# A nanobody against a Clostridium WYL domain

A tyrosine on one strand of the target lay at the center of this site, flanked by a polar loop and by a short helix bearing an aspartate and a phenylalanine. The target was a WYL domain-containing protein from Clostridium, and the binder was a nanobody.

Target sequence: MNKEFVQAVHEKKLILLKFHSNEKGIITRTCVPFDFGPSKIYKDGQNRYHFYDLDSPSNNHNLSILPTQIINIEVLSKSFEPSDFVTWSKINWFLKRDWGKYS

Starting nanobody: QVQLQESGGGLVQPGGSLRLSCAASGRVLRGDYMSWFRQAPGKEREFVAVAKGILGRTFYADSVQGRFTVSRDDAKNTVYLQMNSLKPEDTAVYYCAIQVPFGEPGDYTYWGQGTQVTVSS

Co-folded model of the target and the binder:
């Protein structure tokens, strides 16, 4: 599991993600990292890194990408608050974290 | 559950301006995207603009870039669309939408009822 991704989830930091997009080639996005596990959209059972894409120029804001698509993750100094993204108390995260009541 | 109410639509001459508002009731988070879409008769609904709260970023469809400005007021749970230099091609029903960041697709997009904008001489 990518060390920078895990660090950013635990520390609640934004990241700069460089990756191979299937549609757009190599791109870079500012993201909120939030989980690592299977995707409900892709029915292949493969673990993916899940990001909320703050830079997307469209209304599609979630990225679920395979480990092989990641070129680089940079942990940024800017933090995020889980309360800005999470609405319910029954969250079954694949990657464990200490987000207080949103763990 | 979020409910959305658009207002500000109407009839306007080419070159004119309108300001659309969309008030949200219920829980809207800073991480949610507040967006405008439009649908002309016989066409598919198309993206117009999005206001993202966390970094304050905005994005526009090419067809409206430079003419429309989206903004949001998180204290009022309201998103606005300032439409300038209106053209007959902008005639459509305009829909407000909210997209939530973490969740299943389709379960996390809330739509308003729409407001009609007609640009005609």

All structures and outcomes were computed rather than measured, with each effect judged from the modelled interface. Numbering runs sequentially along each chain and follows no antibody scheme. Substitutions were always in the binder, and each variant was built on the incumbent, the best design up to that point.

## CDR1 and CDR2 against the helix and polar loop

The first variant was L29→I + Y33→F + V100→I + E104→L. L29 had rested on target D84 and F85, while Y33 had met target Y52 and H61 and hydrogen-bonded to the D53 backbone. V100 had grazed target H61, and E104 had paired with target K40. Recognition of the target was predicted to deteriorate. No reliable pose emerged, so the contacts could not explain why.

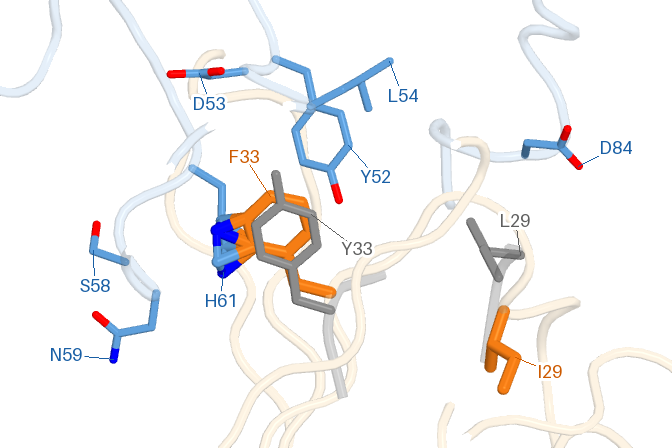
Y33→F and L29→I near target Y52, D53, H61 and D84, with old side chains gray, new ones orange and target residues blue. Each close-up shows one of several predicted models, with close polar atoms joined by dashes; only those that persist from model to model count as bonds in the text.

I54→V shortened a CDR2 side chain lying against target D84 and F85. Its predicted effect on binding was neutral, and it was not kept. Valine retained F85 and exchanged D84 for target L54, apparently an even trade.

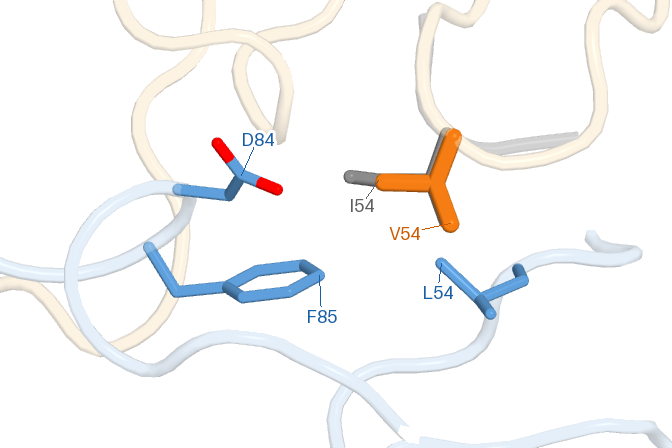
I54→V beside target L54, D84 and F85.

L55→M replaced a leucine touching target T30, L54 and K78. Computed binding was essentially unaltered, and leucine stayed. Methionine kept only target L54, and the pose shifted. Binder L29 left the helix while binder V50 and F59 gained contacts on the polar loop, perhaps in compensation.

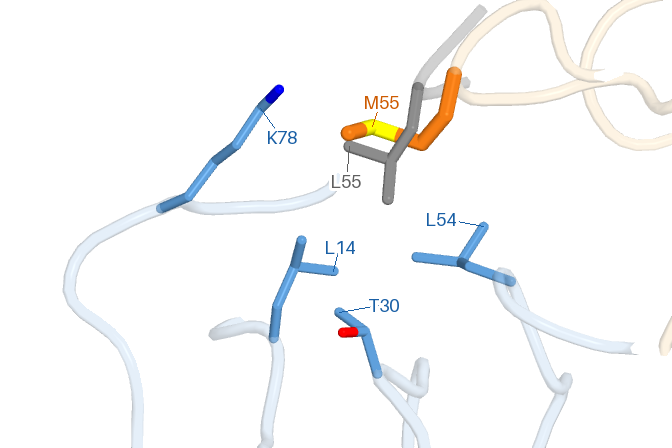
L55→M with target L14, T30, L54 and K78.

K52→Q removed a CDR2 lysine that hydrogen-bonded to the backbone of target S56. This variant was predicted to be by far the stronger binder and became the incumbent. Glutamine itself only brushed target L54, but binder Y33 gained hydrogen bonds to the backbone of target D55 and S56. The lysine had probably occupied a place on the loop that the tyrosine could use better.

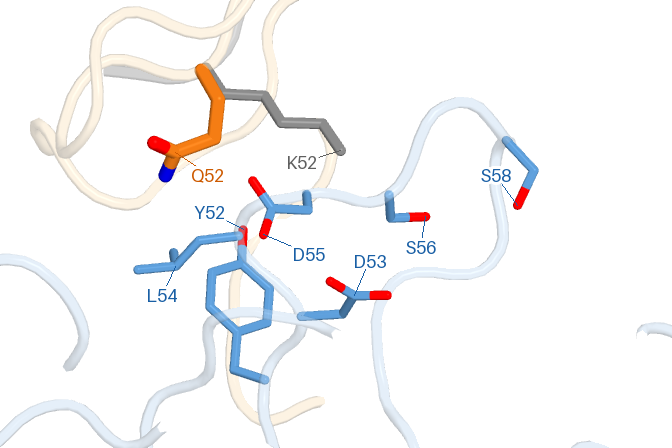
K52→Q beside the target stretch from Y52 to S56.

## The CDR3 edge and the aromatic contacts

E104→P altered a CDR3 residue that had no persistent partner in the new incumbent. Predicted binding afterward was about the same, and the substitution was set aside. Proline reached target W88, a contact that seemed to add little.

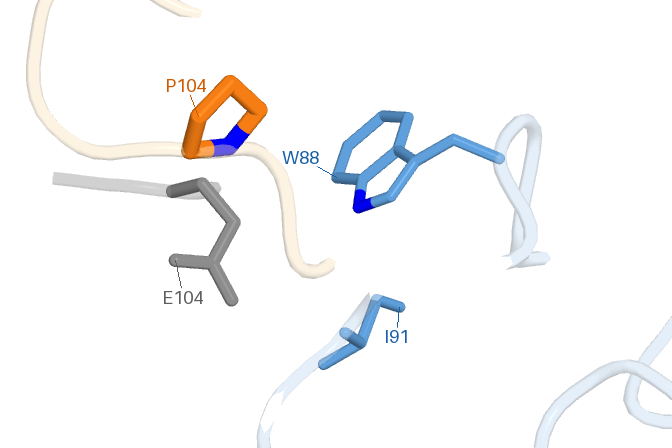
E104→P near target W88 and I91.

Y33→W enlarged a residue that lay against target Y52, D53, L54 and H61 and hydrogen-bonded to the backbone from D53 through S56. The substitution loosened predicted binding. Tryptophan kept most of the packing and bonded to target Y52, but lost all the backbone bonds. Its larger ring and differently placed donor were probably a poor match for the loop.

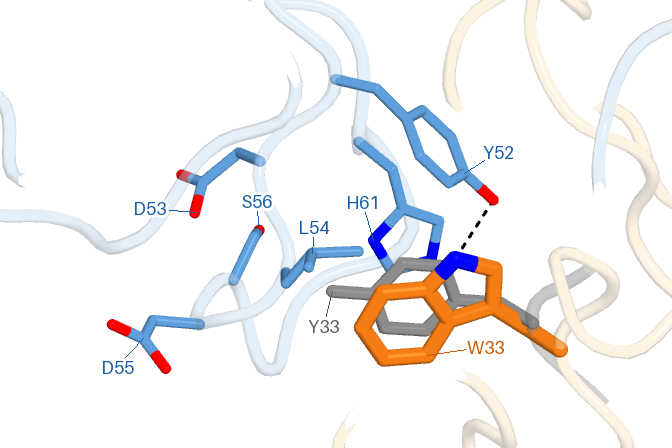
Y33→W among target Y52, D53, L54, D55, S56 and H61.

F59→L took away a ring spanning target D55, S56 and P57. Recognition was expected to deteriorate. Leucine reached only P57, suggesting that this stretch needed a broad, flat side chain to cover it.

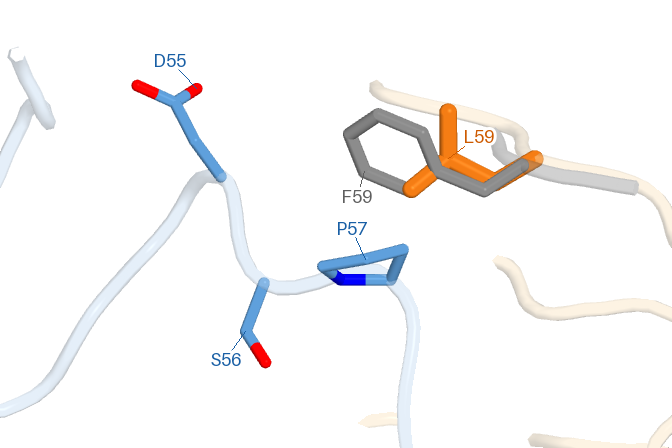
F59→L against target D55, S56 and P57.

Y33→F removed just the hydroxyl from the tyrosine bonded to the target's D53–S56 backbone. The computed effect was detrimental. The ring still met target Y52, L54 and H61, but the hydrogen bonds vanished. Together with the tryptophan result, this pointed to a precisely placed hydroxyl as the important feature.

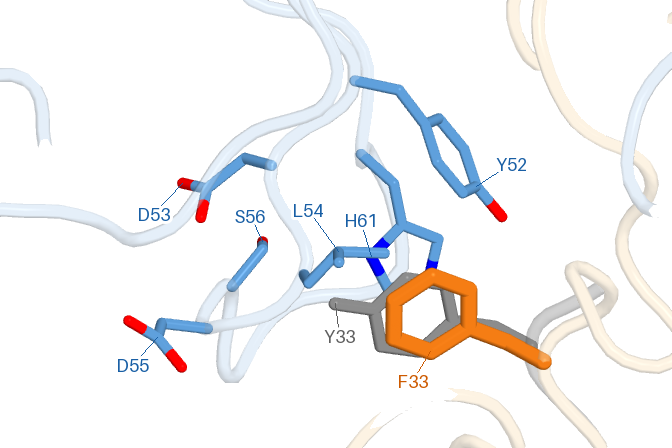
Y33→F with target Y52, H61 and the D53–S56 stretch.

Next came G31→S + F102→Y + E104→D + G106→E. The G31 backbone had bonded to target Y52 and D84, and F102 had nestled among target V32, F34, Y52, F85, V86, W93 and W99. Neither E104 nor G106 had a lasting partner. Computed binding was much weaker. Y102 left the hydrophobic pocket and only skimmed target N62 and W88. S31 still bonded to target Y52 and D84, D104 bonded to the target K40 backbone, and E106 made marginal contact. The emptied pocket was a plausible cause, though no substitution was isolated.

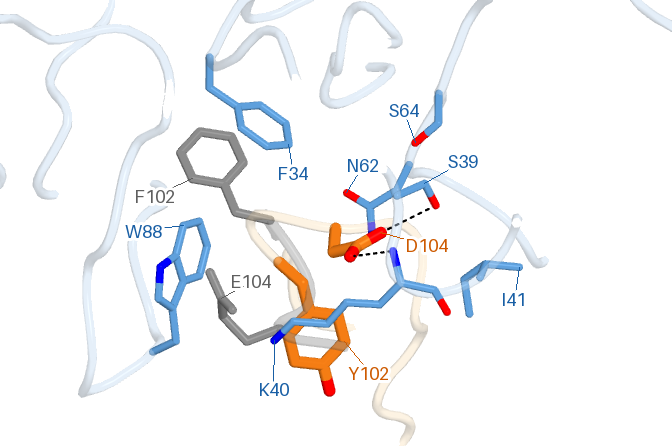
F102→Y and E104→D near target F34, K40, N62 and W88.

Q52→T changed the glutamine that lightly touched target L54. The variant was predicted to be the weaker binder. Threonine made the same faint contact, leaving the difference unexplained, but removing the lysine was evidently not the only thing that mattered here.

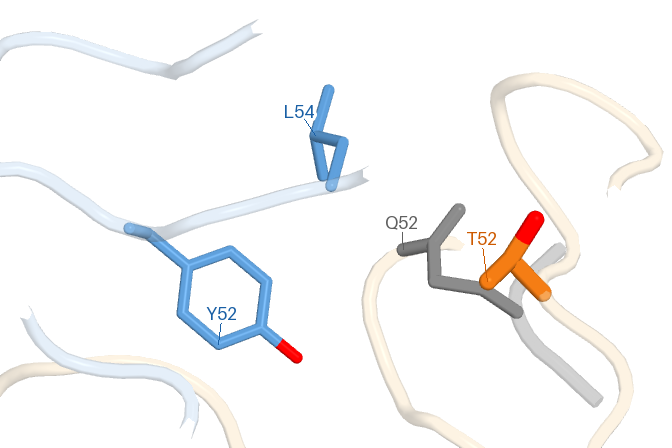
Q52→T near target Y52 and L54.

Y33→F + Q99→T + F102→E + E104→P involved the loop-binding tyrosine, the pocket phenylalanine, the unengaged E104, and Q99, which had bonded to target H61 and the N59 backbone. Predicted binding afterward was weaker. F33 and T99 lost their hydrogen bonds, and E102 lay outside the pocket near target T87 and W88. P104 settled against target F34, W88 and W93, apparently without making up for those losses. Y33→F had already been unfavorable alone, so the share of the others remained uncertain.

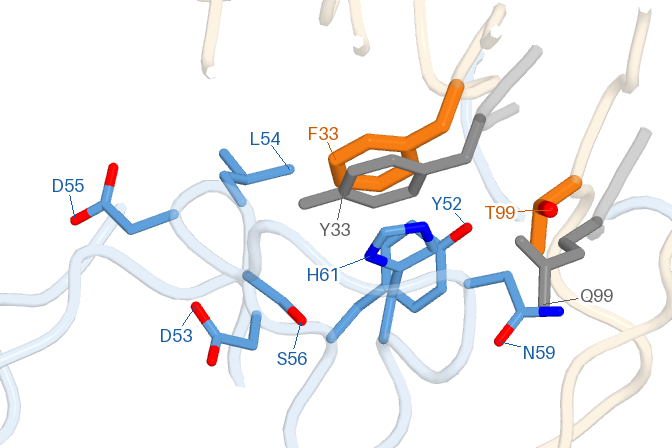
Y33→F and Q99→T with target Y52, D53, S56, N59 and H61.

F102→L changed only the residue filling the target's hydrophobic pocket. It loosened modelled binding. Leucine made just glancing contact with target F34 and N62. Hydrophobicity alone seemed insufficient, probably because the pocket's aromatic walls suited a flat ring of phenylalanine's size.

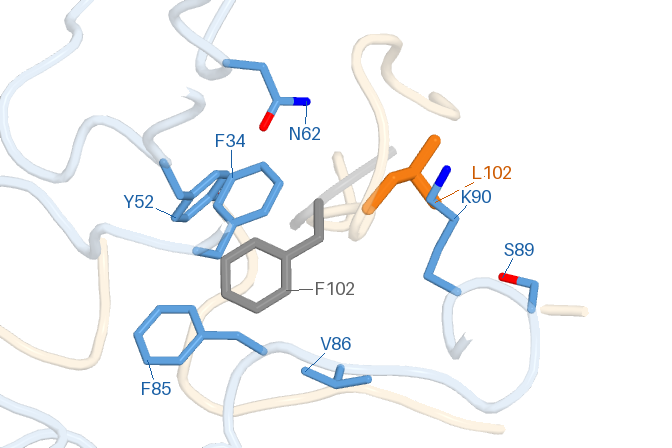
F102→L near target F34, Y52, N62, F85 and V86.

## Around the rim of the site

G31→N + L55→I + F59→Y + P101→Q spanned all three CDRs. G31 had bonded to target Y52 and D84, and L55 had touched target T30, L54 and K78. F59 had covered target D55 through P57, and P101 had rested on target Y52 and F85. Recognition was predicted to deteriorate sharply. The complex had no dependable pose, and the loss could not be traced to any one substitution.

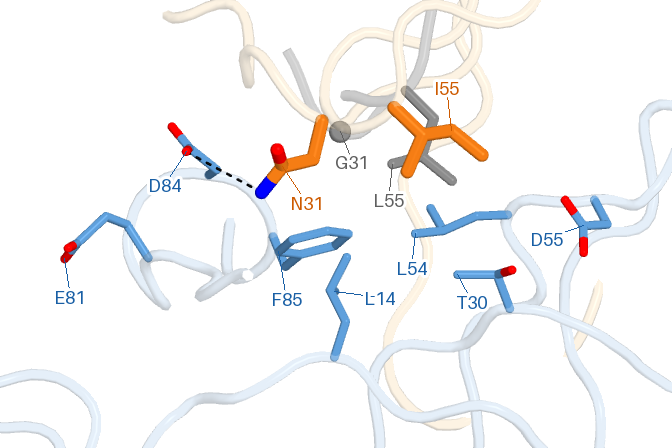
L55→I and G31→N near target T30, L54, D84 and F85.

R57→N gave up a salt bridge to target D55. Its predicted effect was neutral, and arginine stayed for the time being. Asparagine bonded to the backbone of target L54 instead, suggesting that a neutral polar contact could stand in for the charge pair.

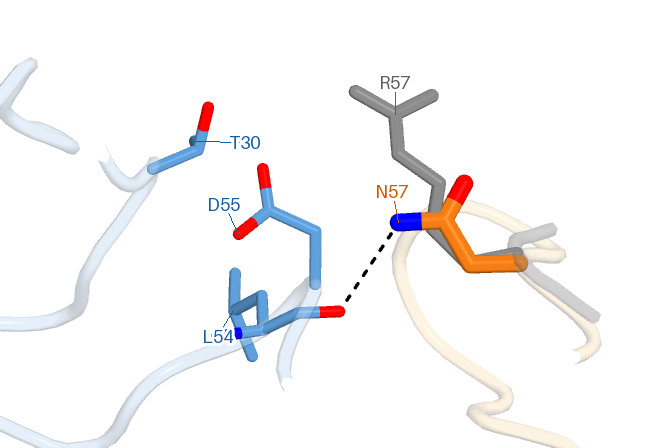
R57→N beside target T30, L54 and D55.

In Q52→E + G56→D + E104→L + P105→G, only Q52 had touched the target, lightly, at L54. Computed binding was weaker. The new residues added no contacts, while binder Y33 lost its bonds to target D55 and S56, and binder F102 lost target V32. Added negative charge near target D53 and D55 may have disturbed the loop, although none of these substitutions was tried alone.

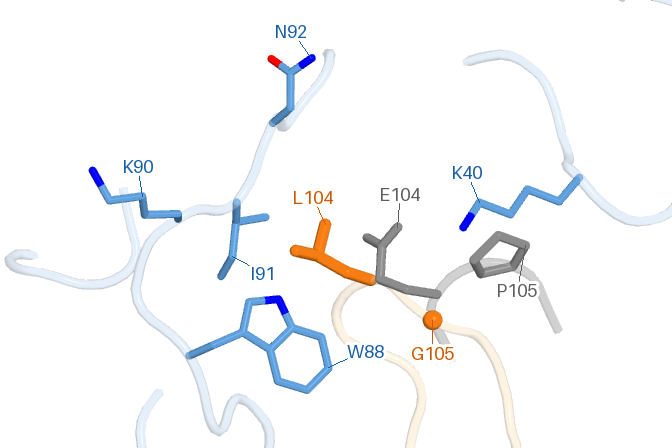
E104→L and P105→G near target K40, W88, K90 and I91.

V50→I lengthened a side chain in slight contact with target S56 and P57. The variant was predicted to be neither stronger nor weaker, and was dropped. Isoleucine grazed target H61 instead, seemingly remaining too peripheral to matter.

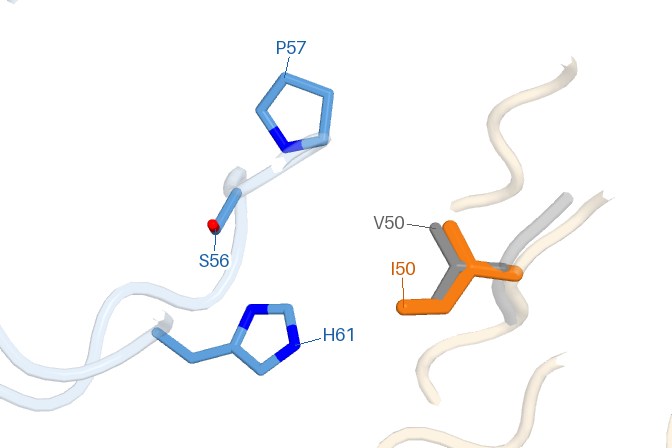
V50→I near target S56, P57 and H61.

D107→L replaced a CDR3 aspartate that had no regular contact with the target. Predicted binding was about the same, and the incumbent stood. Leucine found no partner either, which probably explained the indifference.

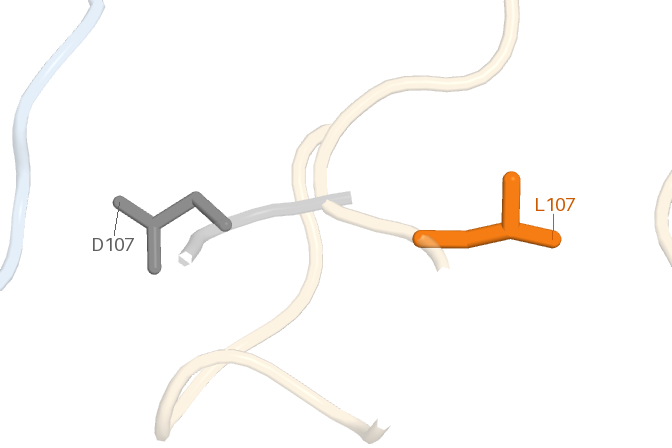
D107→L, with the old binder laid onto the new pose and no target residue close enough to draw.

## The helix and the hydrophobic pocket

L29→R + I54→V + R57→S + E104→P followed. L29 had lain along target D84 through T87, I54 had met target D84 and F85, R57 had paired with target D55, and E104 had been free. The combination tightened predicted binding and became the incumbent. R29 bonded to the backbone of target S83 while still touching D84 and T87. V54 met target L54 and F85, S57 bonded to target D55, and P104 brushed target N62. Arginine plausibly suited the acidic end of the helix, and I54→V and E104→P had each been neutral alone, but the gain could be credited only to the set.

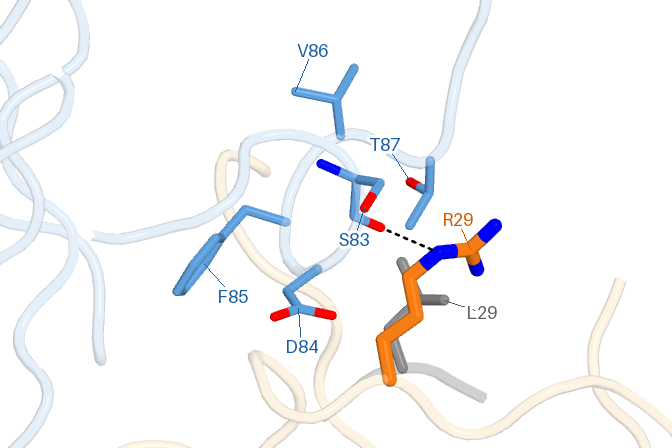
L29→R beside target S83, D84, F85, V86 and T87.

F102→R put a charge in place of the pocket ring, whose backbone by then also bonded to target N62. Recognition was expected to deteriorate. Arginine stayed outside, just reaching target T87 and W88, and binder G31 and S57 lost their bonds to target Y52 and D55, respectively. The pocket probably could not accommodate a charged group, and leaving it empty seemed to unsettle the wider interface.

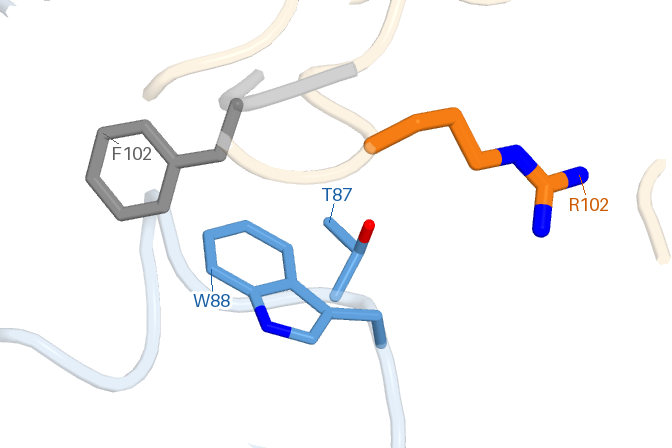
F102→R near target T87 and W88, with the old binder laid onto the new pose.

## What the site asks of a binder

The best design carried L29→R + K52→Q + I54→V + R57→S + E104→P. It was predicted to bind far better than the starting nanobody, with moderate confidence in the modelled interface.

Final nanobody: QVQLQESGGGLVQPGGSLRLSCAASGRVRRGDYMSWFRQAPGKEREFVAVAQGVLGSTFYADSVQGRFTVSRDDAKNTVYLQMNSLKPEDTAVYYCAIQVPFGPPGDYTYWGQGTQVTVSS

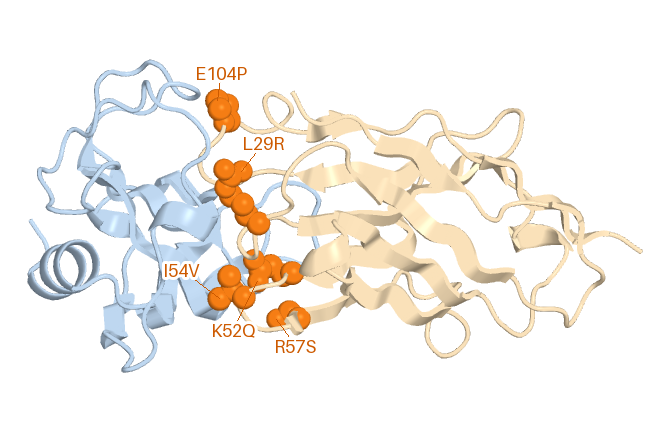
The final complex, with the target pale blue, the binder pale orange and side chains that differ from the start as orange spheres.

The predictions favored two aromatic anchors on the binder. F102 filled the pocket formed by target V32, F34, Y52, F85, V86 and W93, and every replacement tried fell out of it. Y33 offered its hydroxyl to the target's D53–S56 backbone and did so most fully with glutamine at binder position 52, which outperformed lysine and threonine. Binder F59 supported these anchors by covering target D55 through P57.

At the helix, the best design placed binder R27, R29 and R30 around target D84. Binder G31, Q99 and P101 also made close contacts, but were changed only in unfavorable combinations, so their individual importance remained unproven. Binder positions 50, 54, 55, 57, 104 and 107 tolerated the single substitutions tried.

The predictions argued against charged or aliphatic residues at binder position 102, any loss of the Y33 hydroxyl, and leucine in place of the ring at 59. More tentatively, they also disfavored added acidic residues in CDR2 near the target's aspartate-bearing loop.